Designing an antibody Fv against peroxisomal protein 2

The binder covers a mostly helical surface of peroxisomal protein 2 from Schizosaccharomyces pombe, where arginines and lysines lie alongside nonpolar side chains. None of these binders was made or tested, so structures and binding effects alike are predictions.

Target sequence: MTHNTMLQRFNGLLEPTHLYIVSVVAYSACNRPDKISGIAKEAMEHVGPSIYPKLREALVKSSPLVGFPRTINSLREMTTNIPPPFPDEFARAADADIDTGKRGKIYFEKTYGKVTQRVLRSMQSSSLDLANIALDYAYGKVLSFNEVVSPLETSLMIIAALVPQDVNPQLRGHLKGALNHGATKEQVMSARNIALEISKECGIQFKGDIETL

Starting Fv: VH: EVQLVQSGAEVKKPGSSVKVSCKASGGTFSDYAISWVRQAPGQGLEWMGYIIPIFGTANYAQKFQGRVTITADESTSTAYMELSSLRSEDTAVYYCARDLWFGEDYFDYWGQGTLVTVSS VL: NFMLTQPHSVSESPGKTVTISCTRSSGSIADNYVQWYQQRPGSAPTTVIYEDNQRPSGVPDRFSGSIDSSSNSASLTISGLKTEDEADYYCQSYDSSNHEWVFGGGTKLTVL

Here is the predicted structure of the unmutated complex.
Amino acid sequence: MTHNTMLQRFNGLLEPTHLYIVSVVAYSACNRPDKISGIAKEAMEHVGPSIYPKLREALVKSSPLVGFPRTINSLREMTTNIPPPFPDEFARAADADIDTGKRGKIYFEKTYGKVTQRVLRSMQSSSLDLANIALDYAYGKVLSFNEVVSPLETSLMIIAALVPQDVNPQLRGHLKGALNHGATKEQVMSARNIALEISKECGIQFKGDIETL
Amino acid sequence: EVQLVQSGAEVKKPGSSVKVSCKASGGTFSDYAISWVRQAPGQGLEWMGYIIPIFGTANYAQKFQGRVTITADESTSTAYMELSSLRSEDTAVYYCARDLWFGEDYFDYWGQGTLVTVSS
Amino acid sequence: NFMLTQPHSVSESPGKTVTISCTRSSGSIADNYVQWYQQRPGSAPTTVIYEDNQRPSGVPDRFSGSIDSSSNSASLTISGLKTEDEADYYCQSYDSSNHEWVFGGGTKLTVL
């Protein structure tokens, strides 16, 4: 039997919803938006139309890691090739009424735990302004919004976004951070291994071995 | 496997400078920081500073600020520690260590050490 | 700046258990991870415990680390002592306020 679907290809490594989140984000990070619609169609067939807003949010959440150009192209592939099952809405509309900076700080601290201050210092040593943008924008407005894609699912998405970029220091932090957000070691390693396999398929060249737990 | 190989022992006069090298192999140099730690005879370990090679940024212990310069050359996978205005109390074994600076907080590999003797 | 204070020496017989303490002078020991390094005479240090209680690959499970917030200390415990465990042991933690690594003064373990 040939492995024609993502579910067959990565049988038993992750539950289907997590597999599809990791898959679309990994291909997006590899600049393969052409793969996204096929995966989204498979996901809707297997899980149902309710997965569509999760995949859209996972791609939106990946934007501080993947970059806006690749994220835009990946989202366009979904919307162009799949009739939207639901109207698009401002998922973060209620954020106007809360302190997203505080939410982001709490999320950052949970991700990094006891190494929080050293990680913050290392970002600040590159640029004070970049460190503030990472906390206020990436964590505050993007990653700490968990009403559609949970903290666990967000952590698996982050792993999928980082593996193709060959950034072991940041990946190392998020492999451990995923455990802090409730992922099991098996889920973390499966997400990493799926993203690595997708990266190799896409021709990504790595400097050396990709980090593990 | 990962190795940190340091330059050989040196004998220096007071007031001079010493530059110790630390060549990394068996990993991706840009993924790690390099910390420098010294140990005077019969004494404990004392952290001096580190460099993050991908950013080229160094941080120094307050005690050594102004006398120590830590640098890295990614093309040769080598870190350097230079200590100036040497005194006899700078006689020590100087170690480099691989520092997991982002996401983890420990030194996983150490160099073999370089004895620097400061005597007239 | 905080200091990490260790006993100067400890000794115990082969097969027994020893505990080496590491007390933080200010701020909480629990705020930053604690590492433990082993240094045999004439050799470079090696990591035996990282992140409070984790062992690197190849370190025997008779080495364990713990944190006691009530005494503001970390402990390295070595059970089933062997003569090869005779070494100097250093704790280490990060000073977030001054952005420096801090080592304890070291403990000489003698296995009699």

Numbering is sequential along each chain. Binder residues are marked heavy or light, and unmarked residues belong to the target. Each step mutates the template, meaning the best design so far.

Step 1. Is the variant with heavy T28R, heavy Y50V and light H99Y predicted to bind more strongly?

Result: No, it appears comparable. In CDR-H1, heavy R28 keeps the threonine's contact with K207 and adds a salt bridge to D166. Heavy V50 in CDR-H2 gives up a glancing contact with R118, while light Y99 in CDR-L3 rests on R121 as the histidine does. Heavy N59 loses its hydrogen bond to R121, so gains and losses may cancel.

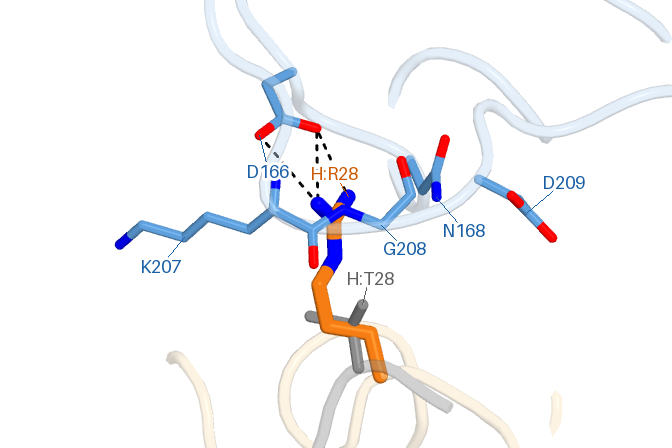
Heavy T28R near D166 and K207, with the old side chain gray, the new one orange and target residues blue. Throughout, dashed lines are the polar contacts of just the one model drawn; the text goes by what most predictions agree on, which may be fewer bonds.

Step 2. Does the variant with heavy T28R, Y50V and G103S retain less predicted affinity than the template?

Result: No, it retains about the same. The D166 salt bridge forms again. In CDR-H3, heavy S103 hydrogen-bonds to R172, whereas the glycine only skims the surface. However, heavy L100 and F102 lose contacts with R172, which suggests an exchange with no net gain.

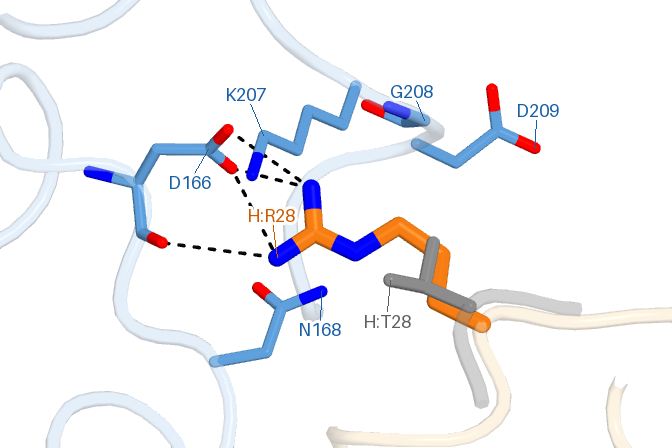
Heavy T28R beside D166, K207 and G208.

Step 3. If the binder carried heavy Y50V and N59Y, would its predicted binding get stronger?

Result: Yes, slightly. Heavy position 59, in CDR-H2, trades a hydrogen bond to R121 for a ring that lies against R121 and S125 and hydrogen-bonds to the latter. Tyrosine's longer reach plausibly helps. Heavy W101 also shifts its contacts from P169 toward R118 and S122. Both mutations enter the template.

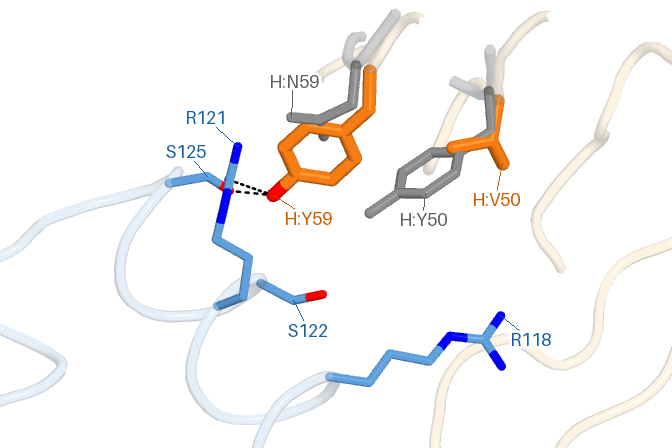
Heavy N59Y and Y50V with R118, R121 and S125.

Step 4. Do heavy T28R and Y59N leave predicted binding intact?

Result: Yes, essentially untouched. The restored asparagine hydrogen-bonds to R121 but gives up S125, while heavy R28 pairs with D166, perhaps making up the difference. The template stays.

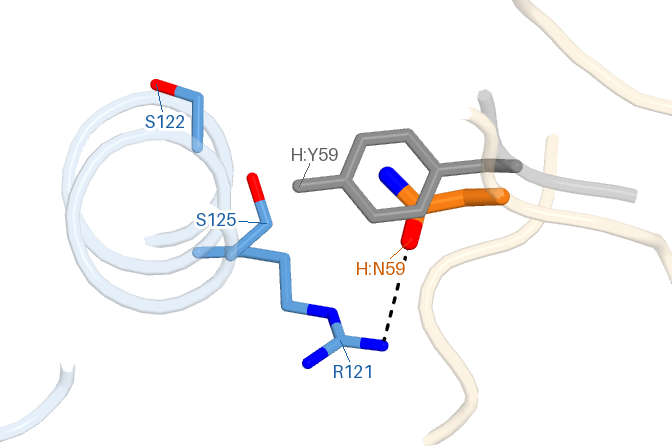
Heavy Y59N near R121, S122 and S125.

Step 5. Is heavy Y59N alone predicted to be better, worse or the same as the template for binding?

Result: Slightly worse. Here the asparagine makes no lasting contact, and heavy W101 loses its packing with R118 and its hydrogen bond to S122. Since heavy V50 is still present, this points to the tyrosine as the source of the small gain in step 3.

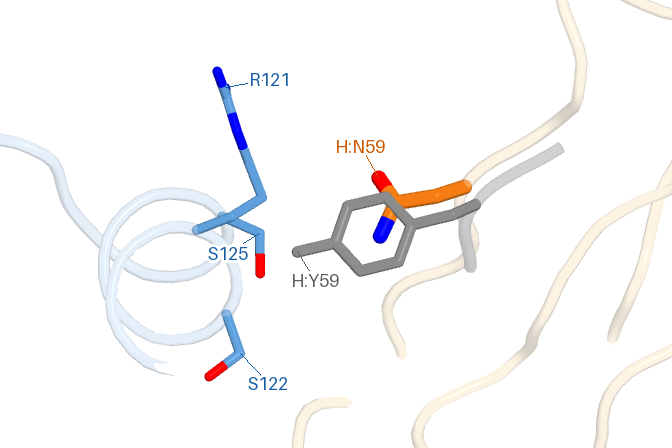
Heavy Y59N facing R121 and S125.

Step 6. Is the variant with heavy Y32W, I54Y and D105M plus light D31E predicted to bind more strongly?

Result: No, it appears to bind far more weakly. Heavy M105 in CDR-H3 touches V115 and R118 but cannot form the aspartate's salt bridge to R118. Heavy W32 in CDR-H1 loses contact with R172, and heavy Y54 in CDR-H2 loses P169. Light position 31 grazes K114 either way. The missing charge pair is a plausible cause, though these mutations are not separated.

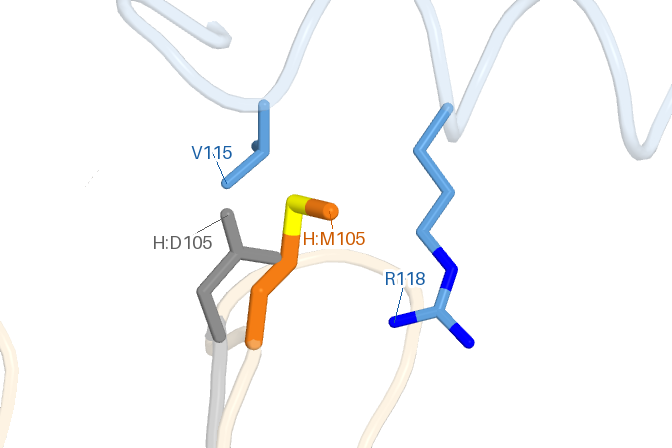
Heavy D105M with V115 and R118.

Step 7. Does the variant with heavy T28S, Y59N, W101Y, F102W and E104Y retain less predicted affinity than the template?

Result: No, it holds more. In CDR-H3, heavy W102 keeps the phenylalanine's contacts with V119, P169 and Q170 and extends to Y112, S122 and M123. Its larger ring also carries an NH group, suiting its new hydrogen bond to Y112. Heavy Y101 settles on P169, leaving R118 and S122. Heavy Y104 lies along R172 and K176, replacing a salt bridge to K176 with packing. Heavy S28 lets go of K207, and heavy N59 only brushes R121.

A fuller CDR-H3 fit may explain the gain, but no single mutation can be credited. All five enter the template.

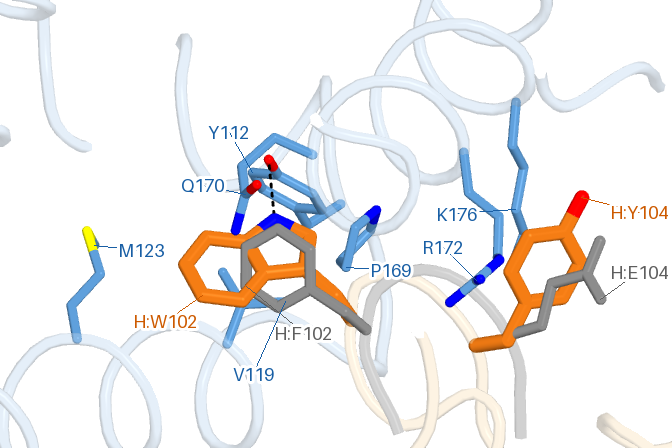
Heavy F102W and E104Y among Y112, V119, M123, P169, R172 and K176.

Step 8. If the binder carried light N32H, would its predicted binding get stronger?

Result: No, it would stay about the same. Both side chains at this CDR-L1 position scarcely reach K114, so the swap probably has little to act on.

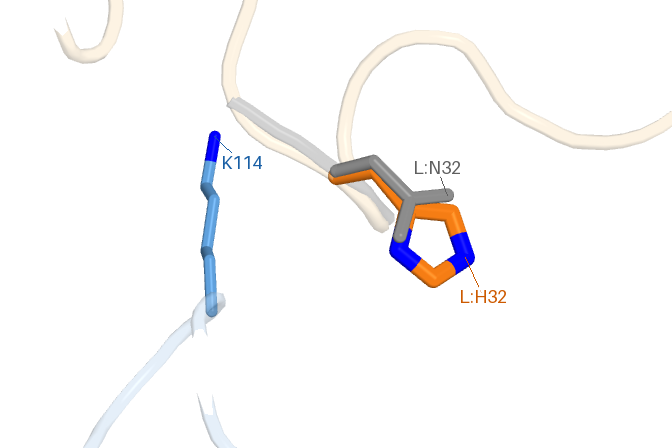
Light N32H near K114.

Step 9. Do heavy Y101S and W102H leave predicted binding intact?

Result: Yes, essentially untouched. Heavy S101 loses P169. Heavy H102 keeps only P169 of the tryptophan's partners and adds a backbone hydrogen bond to G173, while heavy D31 trades N168 for a salt bridge to R172. These bonds may compensate, but the contacts do not fully explain why so much packing can go. The template keeps its larger rings.

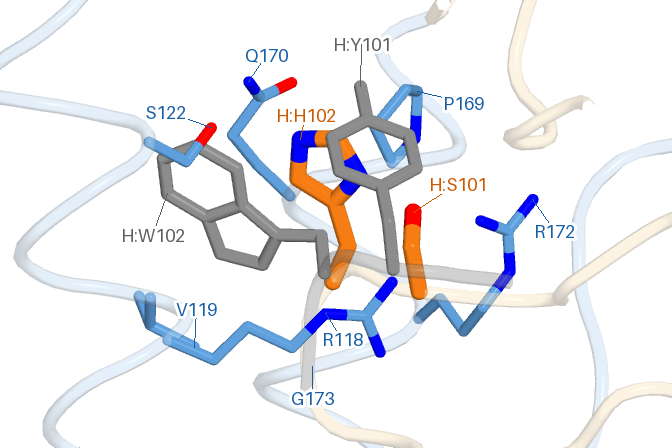
Heavy W102H and Y101S with R118, P169, R172 and G173.

Step 10. Is the variant with heavy G27Y and S28R predicted to bind better, worse or the same?

Result: About the same. In CDR-H1, heavy Y27 finds no steady partner, just like the glycine. Heavy R28 reaches D166, K207 and G208, which the serine does not, but heavy D31 comes away from P169.

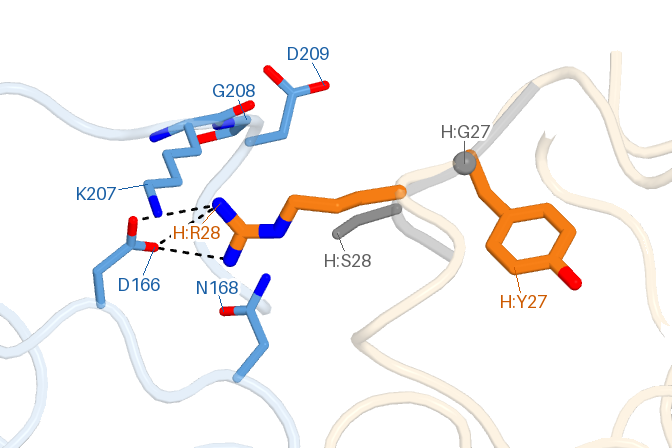
Heavy S28R and G27Y with D166, K207 and G208.

Step 11. Is the heavy F55G variant predicted to bind more strongly?

Result: Yes, it appears to bind slightly more strongly. This CDR-H2 phenylalanine only grazes S122, S125 and S126, and glycine makes no stable contact. The contacts do not explain the gain, though shedding bulk might let the loop settle more easily. The mutation enters the template.

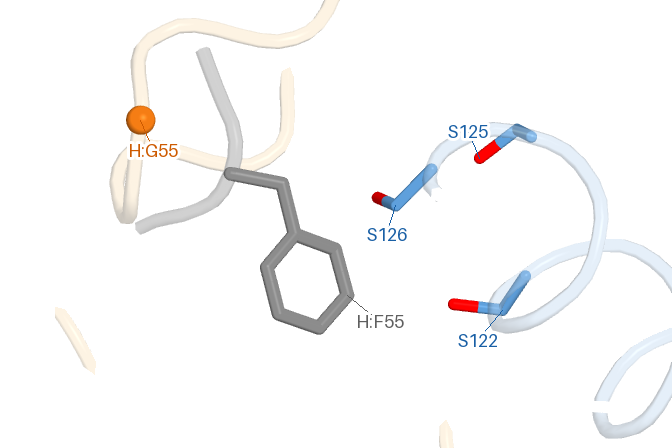
Heavy F55G near S122, S125 and S126.

Step 12. Does the variant with heavy S28R and G55S retain less predicted affinity than the template?

Result: No, it retains about the same. Heavy S55, like glycine, stays clear of the target. Heavy R28 again bridges to D166, while hydrogen bonds from heavy Y32 to E211 and light H99 to R121 disappear, possibly offsetting it.

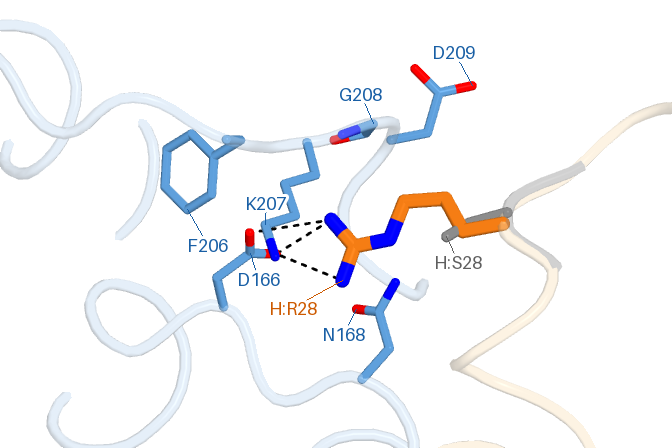
Heavy S28R beside D166, K207 and G208.

Step 13. If the binder carried heavy S28R, heavy G55F and light Y33W, would its predicted binding get stronger?

Result: No, it would weaken instead. In CDR-L1, light W33 keeps the tyrosine's contact with K114 but loses V115. Heavy F55 presses against S122 and S126, and heavy R28 pairs with D166. Because that arginine is tolerated in other variants, the two bulkier rings are the likelier causes, though their shares are unknown.

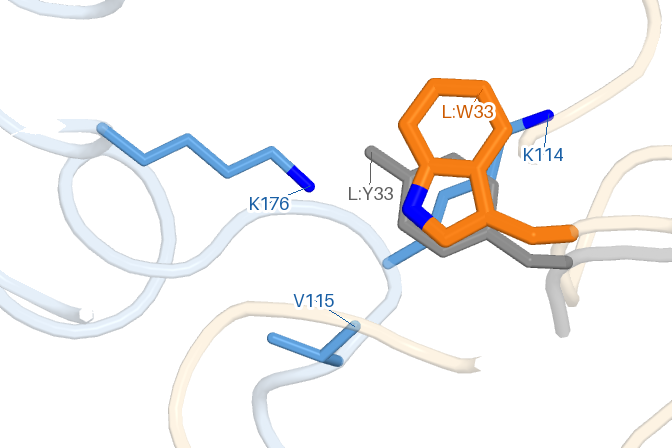
Light Y33W with K114, V115 and K176.

Step 14. Does heavy D105K leave predicted binding intact?

Result: No, it impairs it severely. The aspartate sits against V115 and forms a salt bridge with R118. The lysine variant cannot be placed reliably on the target, so its contacts are unknown. A reasonable inference is that reversing the charge turns attraction to R118 into repulsion, consistent with the poor showing when this bridge is lost in step 6.

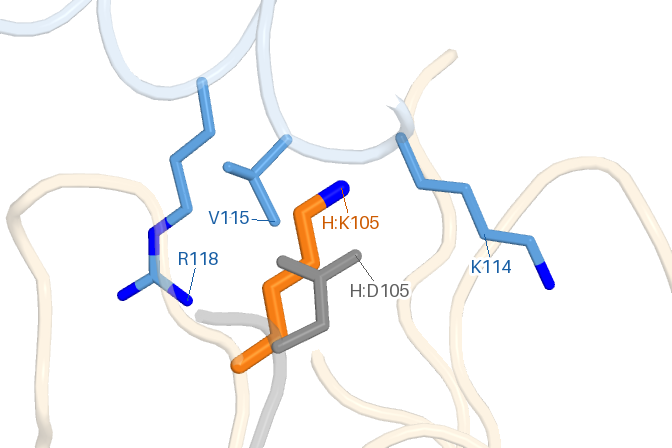
Heavy D105K near K114, V115 and R118.

The best design is the template from step 11, predicted to bind far better than the start. It carries heavy T28S, Y50V, F55G, W101Y, F102W and E104Y, with the light chain unchanged.

Final Fv: VH: EVQLVQSGAEVKKPGSSVKVSCKASGGSFSDYAISWVRQAPGQGLEWMGVIIPIGGTANYAQKFQGRVTITADESTSTAYMELSSLRSEDTAVYYCARDLYWGYDYFDYWGQGTLVTVSS VL: NFMLTQPHSVSESPGKTVTISCTRSSGSIADNYVQWYQQRPGSAPTTVIYEDNQRPSGVPDRFSGSIDSSSNSASLTISGLKTEDEADYYCQSYDSSNHEWVFGGGTKLTVL

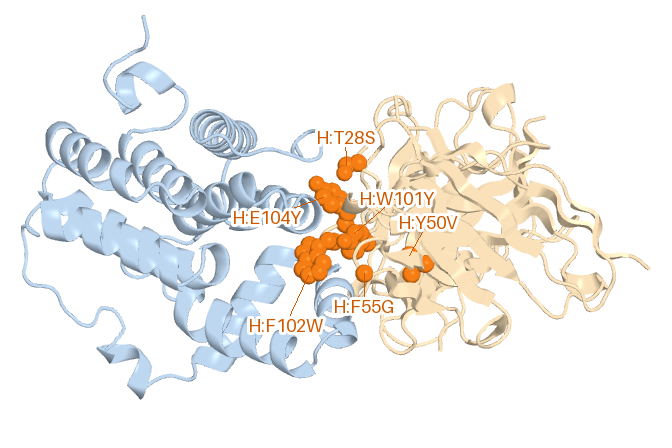
The final complex, with the target pale blue, the binder pale orange and side chains that differ from the start as orange spheres.

For this target, the predictions favor acidic side chains facing its basic ones: heavy D105 and D99 at R118, light D52 at K114 and light E51 at K176. Only heavy D105 is probed directly. They also favor aromatic packing from CDR-H3, with heavy Y101 on P169, heavy W102 among Y112, V119 and M123, and heavy Y104 along R172 and K176, although heavy S101 with H102 does comparably well. Heavy position 55 is best kept small, and light Y33 covers both K114 and V115.

The predictions argue against removing or reversing the charge at heavy 105 and, less firmly, against added bulk at heavy 55 or light 33. Arginine at heavy 28 offers no clear advantage, despite consistently forming its salt bridge.